The target is Prefoldin subunit 4 from Drosophilinae, possibly a single domain of it.

Target sequence: MALAQQYSNISEEVMEYLFDQKIRERDLIAEKEELKLRMNKIEEHLVLLQNRDDELTCMIAAGNLYQLSTVKLVREGLLASLTASMQPYLKLHRKLLRLQRHIREDHSVLYENLIRTPST

Starting minibinder sequence: NKLSRAEKKAKLKKNANRLAEEVAERSGGKLDLEELKRLMGSPTGIMIFLEKLVDAFEDADVEIEPKKKGAIFTVRLGDLEVELDVDYSDLNLN

Structure prediction before any mutation:
């Protein structure tokens, strides 16, 4: 009884901290996945345009309007968008890796403290 | 001080090969040299390469500067610094 209450007090604050870190990890994963999905869609469109004539005209949706363009301009715009997404994606990925390392280190410290300070 | 298109392509290929070789070597074989070289053939491949780099090396630093028809990628890894000045028209889309 007394052992469980002692661990409960310390564990509750530590567990809330660890839970908040896992929520932060989940949110970073979701943000990174969303950006990767957008980049994958750009890739799909680039593949569709790969064998098309540069001078072909096409209609593209821009909000609630259609805009006349060429395959060349659309391909160049897609490549620019892909390039512009690369740095943010790498920054999110690195931020996620650093958070995951921090979480592992926090778990390692908790395990060491549990071993080193036995309640019985 | 201007480089011809052929000279720019030769410099890019040299720098890309050097980067792939150094990354493969510093990874202790975790990253395959021939796969890294293949990745340098497209914008998508370069992105996969950079992700693999960041996964393998905590100290890797990557800067990406957009250009009109491509980008400049600056990769720093330990004492290594390699610049890839890429025009996407000079790459193969796979």
């Amino acid at each position: 009884m007394a052992l469980a209450q002692q661990y409960s007090n310390i564990s509750e604050e530590v567990m809330e901290y660890l839970f908040d870190q896992k929520i932060r990890e989940r949110d970073l994963i979701a943000e990174k996945e969303e950006l990767k999905l957008r980049m994958n869609k750009i890739e799909e469109h680039l593949v569709l345009l790969q064998n098309r004539d540069d001078e072909l005209t096409c209609m593209i949706a821009a909000g609630n309007l259609y805009q006349l363009s060429t395959v060349k301009l659309v391909r160049e715009g897609l490549l620019a968008s892909l390039t512009a997404s690369m740095q943010p994606y790498l920054k999110l990925h690195r931020k996620l890796l650093r958070l995951q390392r921090h979480i592992r280190e926090d778990h390692s410290v908790l395990y060491e403290n549990l071993i080193r300070t036995p309640s019985t | 001080n201007k480089l011809s298109r052929a000279e720019k392509k030769a410099k890019l290929k040299k720098n890309a090969n050097r980067l792939a070789e150094e990354v493969a070597e510093r990874s202790g074989g975790k990253l395959d040299l021939e796969e890294l070289k293949r990745l340098m053939g497209s914008p998508t491949g370069i992105m996969i390469f950079l992700e693999k780099l960041v996964d393998a090396f905590e100290d890797a630093d990557v800067e990406i500067e957009p250009k009109k028809k491509g980008a400049i990628f600056t990769v720093r890894l330990g004492d290594l610094e390699v610049e890839l000045d890429v025009d996407y028209s000079d790459l193969n889309l796979n």

All structures and binding effects described here are computer predictions, not measurements.

## Round 1: I64Y

Binder I64, on strand 1, rests against target M86 and Q87 and makes a backbone hydrogen bond to Q87. What happens with I64Y?

The variant is expected to be a far weaker binder, so the starting sequence remains the working design. It cannot be placed reliably on the target, which leaves no new contacts to examine. Perhaps the rigid ring is too bulky here.

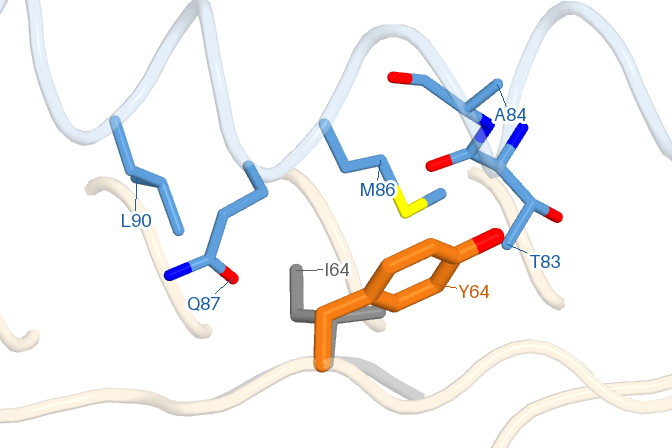
I64Y is laid onto the earlier pose near target M86 and Q87, with the old side chain gray, the new one orange and target residues blue. In every panel, a dashed line is a polar contact in that particular model; the description keeps to bonds found in a majority of the models.

## Round 2: I64M

What if I64M puts a flexible side chain beside the same target residues, M86 and Q87?

The predicted effect is negative, and isoleucine stays. Methionine touches both residues and reaches target T83, but the backbone hydrogen bond is absent. Together, the two mutations suggest that this spot prefers isoleucine's compact, branched shape.

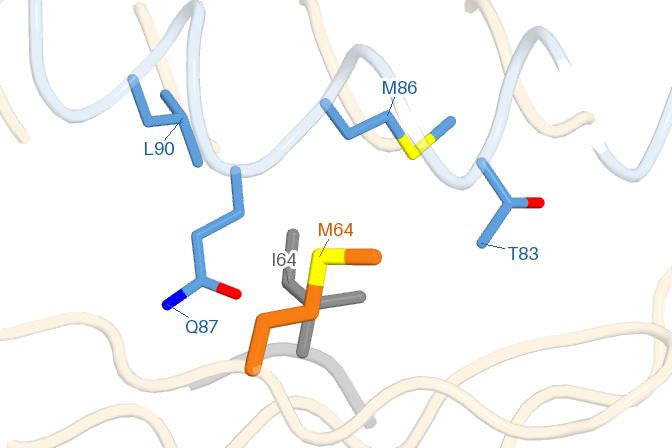
I64M is shown with target T83, M86, Q87 and L90.

## Round 3: M47I and V54W

On binder helix 3, M47 contacts target M39, M86, Y89 and L90, while V54 meets target H93 and R94. How do M47I and V54W fare together?

This variant is predicted to bind more weakly, and neither mutation is kept. Isoleucine loses target M39, while tryptophan adds target L90 and L97. Elsewhere, hydrogen bonds to target Q87 and T83 disappear. The larger ring may unsettle the fit, but either mutation could be responsible.

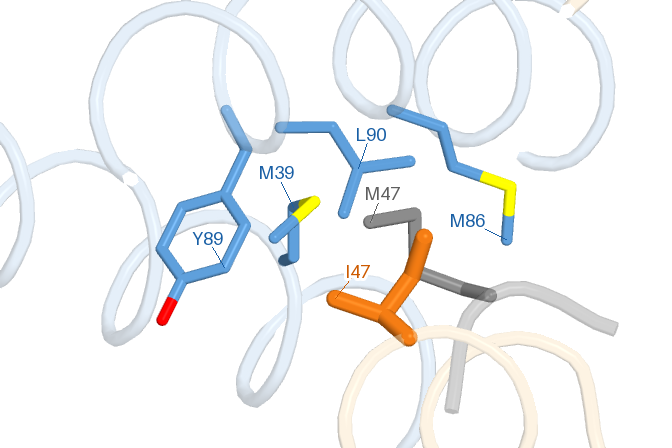
M47I appears among target M39, M86, Y89 and L90.

## Round 4: T44I

Binder T44, early in helix 3, touches target E43 and hydrogen bonds to it. What follows when T44I makes the side chain nonpolar?

The result is expected to be a stronger binder and becomes the working design. Isoleucine stays against target E43 and adds M39, although binder I64 loses its backbone hydrogen bond to target Q87. Covering the hydrophobic methionine is probably worth more than threonine's hydroxyl.

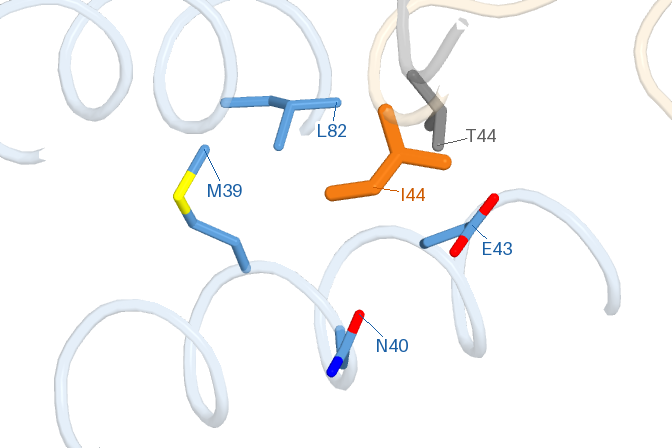
T44I is drawn beside target M39, N40, E43 and L82.

## Round 5: V62T

Binder V62, on strand 1, leans on target L90. Does it matter if V62T swaps a methyl group for a hydroxyl?

Predicted binding is about the same, so valine stays. Threonine gives up L90 and hydrogen bonds to target R94 instead. The polar gain may roughly repay the hydrophobic loss.

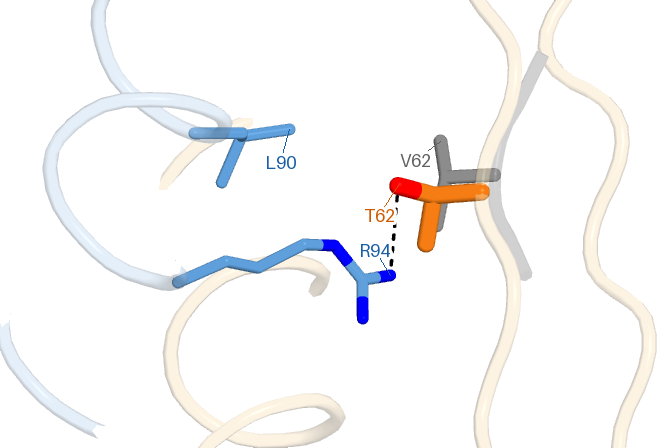
V62T is shown with target L90 and R94.

## Round 6: E51A

Binder E51, on helix 3, forms a salt bridge with target K32, hydrogen bonds to target Y89, and lies against Y89 and H93. What does E51A do?

The predicted effect is strongly negative, and glutamate is retained. Alanine keeps only a contact with Y89. A lone methyl group offers neither charge nor hydrogen bonding and has little reach, which likely accounts for the drop.

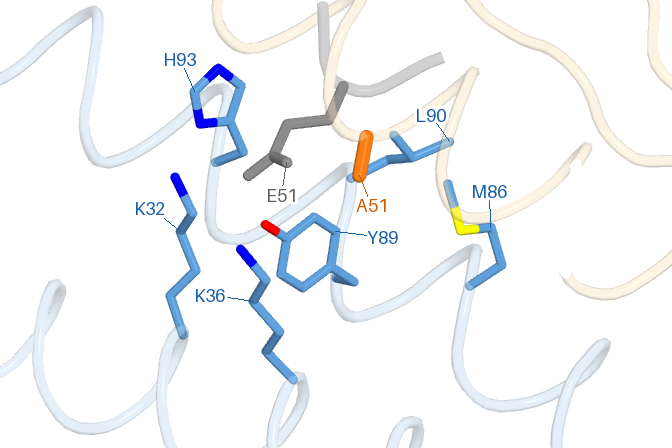
E51A is pictured with target residues including K32, K36, Y89 and H93.

## Round 7: M47L

In the working design, binder M47 touches target M39, M86 and Y89. How does M47L play out in this hydrophobic patch?

The variant is predicted to bind more tightly, and the mutation is carried forward. Leucine keeps those partners and adds target L90. It may fill the patch with less flexibility to lose than methionine. The isoleucine of round 3 branches nearer the backbone and misses M39, though its companion mutation prevents a clean comparison.

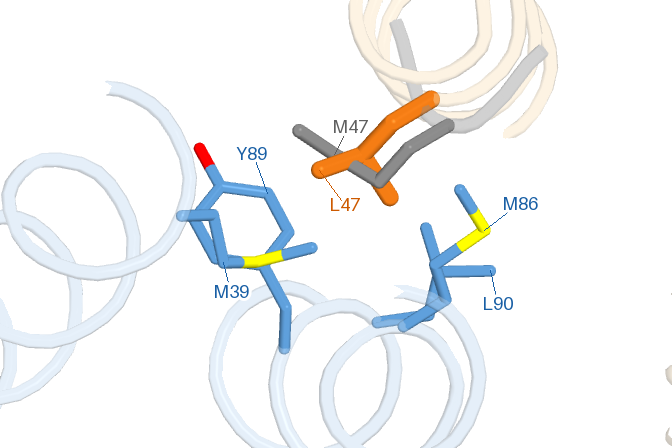
M47L is drawn among target M39, M86, Y89 and L90.

## Round 8: L91Q

Binder L91 sits in a loop near the C terminus and has no lasting contact with the target. What should we expect from L91Q?

Binding is predicted to be weaker, so leucine remains. Glutamine finds no steady partner either, but contacts shift elsewhere: binder P66 leaves target T83, binder I44 trades a backbone hydrogen bond to target E43 for contact with target L82, and binder K69 approaches the likewise positive target K72. The effect may be indirect, and the contacts do not settle its cause.

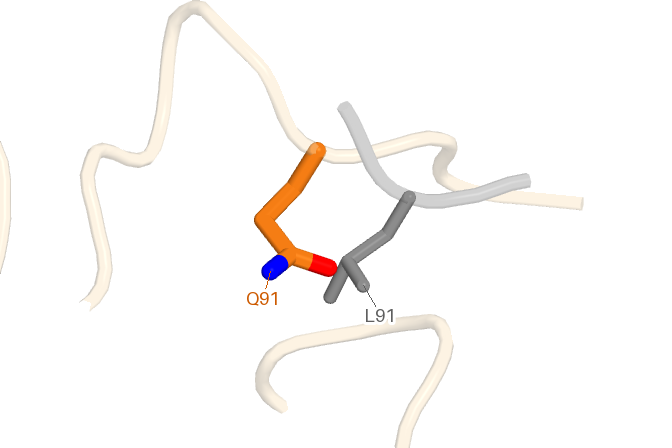
L91Q is shown with no target residue close enough to draw.

## Round 9: E51W

Binder E51 still engages target K32, Y89 and H93. What if E51W replaces its charge with a large aromatic ring?

The predicted effect is roughly neutral, and the working design keeps glutamate. The binder adopts a different pose, with tryptophan against target K36, M39, N40, L82, M86 and Y89. This broad contact may make up for the lost polar interactions in a way that alanine cannot.

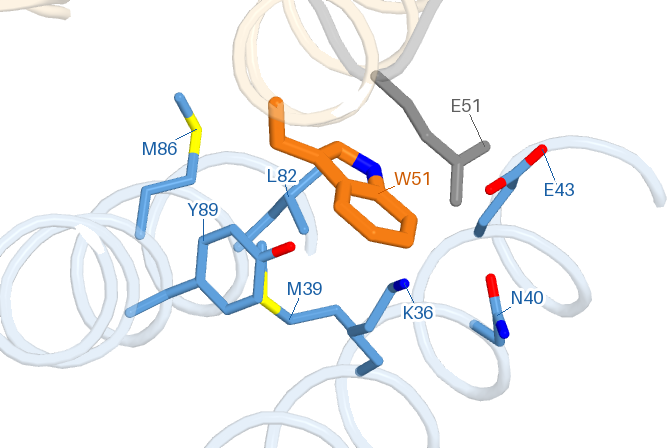
E51W is shown near target K36, M39, M86 and Y89, with the old binder laid onto the new pose.

## Round 10: S42N and N94F

Two binder loop residues only graze the target: S42 at target E43, and N94 at target V47 and Q50. What comes of pairing S42N with N94F?

The pair is expected to give a weaker binder and is dropped. Neither new residue holds a steady contact. Among other shifts, binder I44 gains target L82 but loses M39 and its backbone hydrogen bond to E43. That disturbance could matter, though it cannot be assigned to either mutation alone.

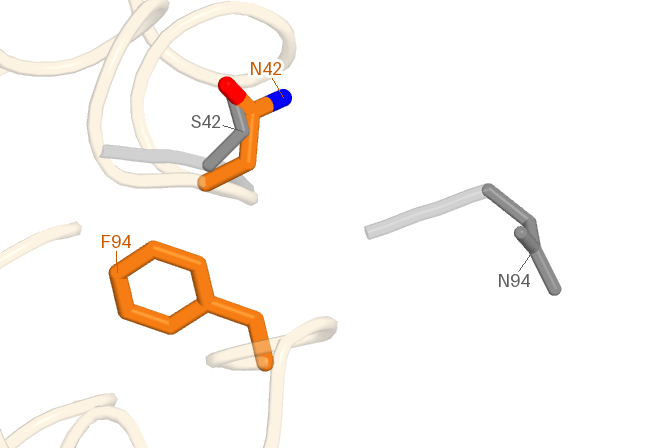
S42N and N94F are shown with the old binder laid onto the new pose and no target residue in range.

## Round 11: D87N

Binder D87, on strand 3, has no regular partner on the target. Does removing its charge through D87N make a difference?

Predicted binding is essentially unchanged, and aspartate stays. Asparagine makes no steady contact either, so this charge seems to matter little to the interface.

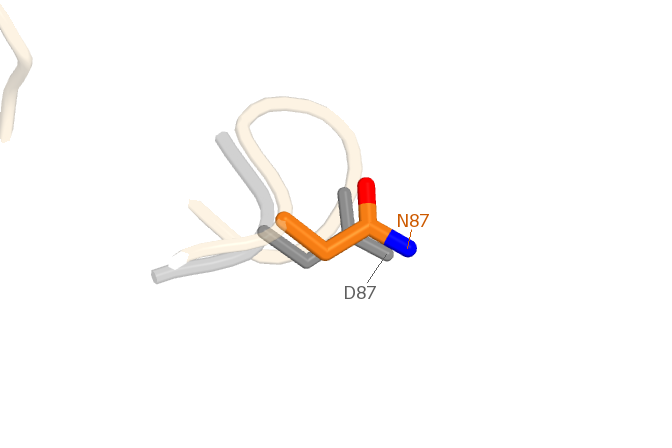
D87N appears without any target residue near enough to draw.

## Round 12: L93A

Binder L93, in the terminal loop, brushes target V47 and Q50. What happens when L93A shortens it?

The variant is expected to bind about as well and is not adopted. Alanine has no stable contact, and binder D55 loses a hydrogen bond to target H93. Neither interaction appears to contribute much.

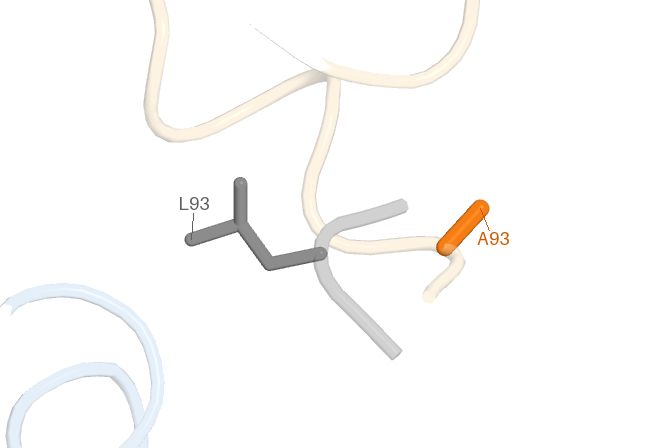
L93A is shown with the old binder laid onto the new pose and no target residue nearby.

## Round 13: L50Y and D61Q

Binder L50, on helix 3, sits against target L90, while binder D61, on strand 1, just reaches target R94. Where do L50Y and D61Q take the design?

It is predicted to bind far more weakly, so both are discarded. Tyrosine still meets L90, glutamine has no steady contact, and binder V54 loses target H93. Crowding by the ring is plausible, but losing a negative charge near R94 could also contribute.

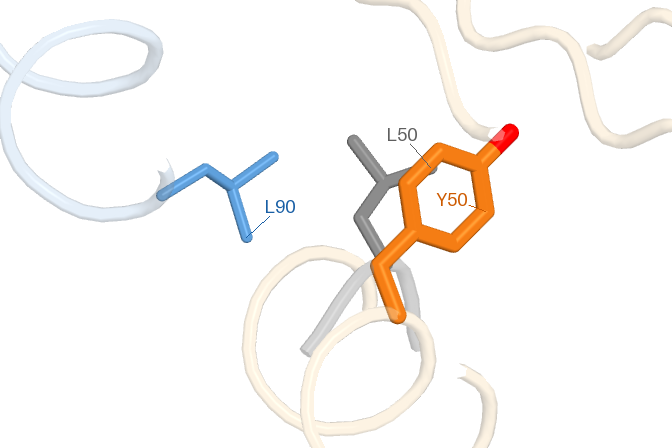
L50Y is drawn next to target L90.

## Round 14: I44Y and N94T

Binder I44 contacts target M39 and E43, with a backbone hydrogen bond to the latter, and binder N94 lightly touches target V47 and Q50. What do I44Y and N94T do together?

The predicted effect is positive, and both enter the working design. Tyrosine touches target M39, E43 and L82 and hydrogen bonds to N40, while threonine only skims Q50. Binder V54 and F57 gain backbone hydrogen bonds to target R94, though binder E51 loses its salt bridge with target K32. A ring with a polar tip plausibly suits this mixed surface, but tyrosine's share of the gain is not isolated.

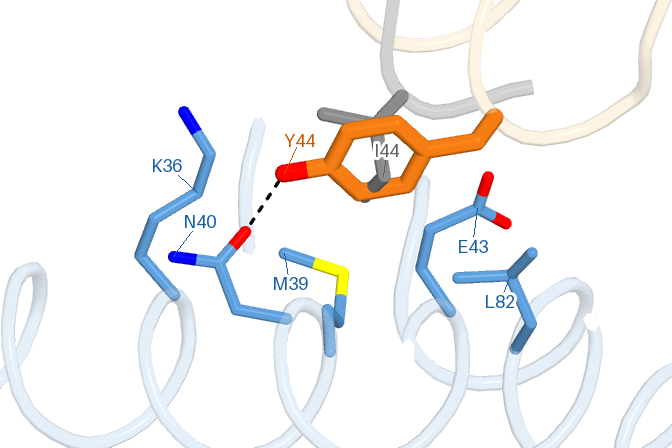
I44Y is shown with target K36, M39, N40, E43 and L82.

## Round 15: A60L

Binder A60, in a loop, makes a backbone hydrogen bond to target R94. What does the larger side chain of A60L bring?

There is little predicted change, and alanine stays. Leucine makes the same bond and adds no contact, presumably because the main chain does the work here.

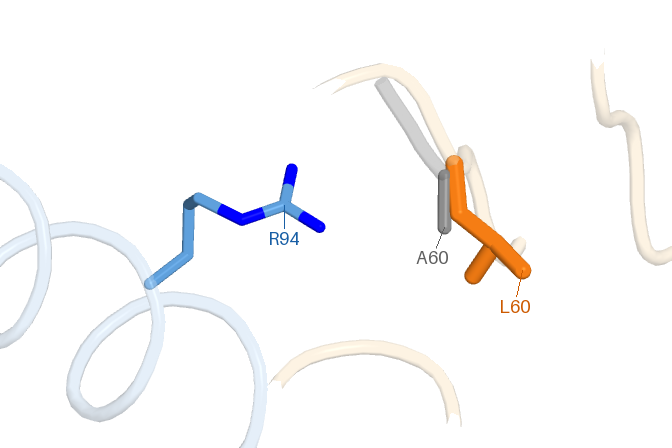
A60L is pictured beside target R94.

## Round 16: D55N

Binder D55, on helix 3, now has only marginal contact with target H93 and L97. How does the design respond to D55N?

Predicted binding holds about level, so the mutation is left out. Asparagine is just as peripheral, and binder V62 loses contact with target L90. The charge at binder position 55 seems dispensable.

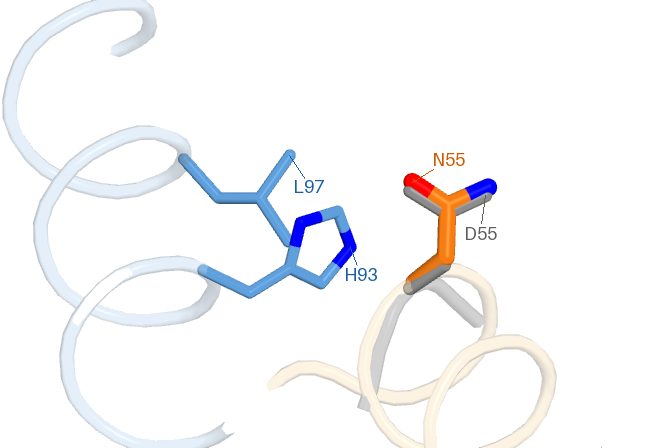
D55N is drawn with target H93 and L97.

## What the predictions favor

The best design comes from round 14 and differs from the start by T44Y, M47L and N94T. It is expected to be a far stronger binder than the starting design, and its interface is modelled with confidence.

Final sequence: NKLSRAEKKAKLKKNANRLAEEVAERSGGKLDLEELKRLMGSPYGILIFLEKLVDAFEDADVEIEPKKKGAIFTVRLGDLEVELDVDYSDLNLT

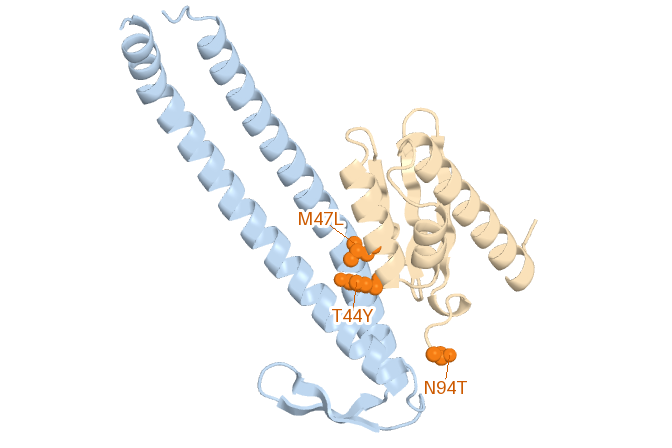
The final complex shows the target in pale blue and the binder in pale orange, with side chains that differ from the start as orange spheres.

The predictions favor a binder helix that covers target M39, M86 and L90 with medium-sized hydrophobic side chains, here leucines at binder positions 47 and 50. Binder position 44 does well with a side chain that reaches target M39, and the best design has a tyrosine there that also hydrogen bonds to target N40. On the binder's strands, V62, I64 and F73 extend the hydrophobic surface, with isoleucine preferred at 64 over methionine and especially tyrosine.

Polar contacts border this core. In the final model, binder E51 forms a salt bridge with target K36 and hydrogen bonds to target Y89, binder E58 pairs with target R101, and binder Y88 hydrogen bonds to target T83. Binder residues 54, 57, 58 and 60 hold target R94 through backbone hydrogen bonds.

The predictions argue against trimming binder E51 to alanine and against glutamine at binder position 91, despite its lack of steady contacts. They also suggest caution with large aromatics at binder positions 50 and 54, though each is tested only alongside another mutation. Overall, they favor compact hydrophobic side chains at the center and longer ones that can hydrogen bond around the edge.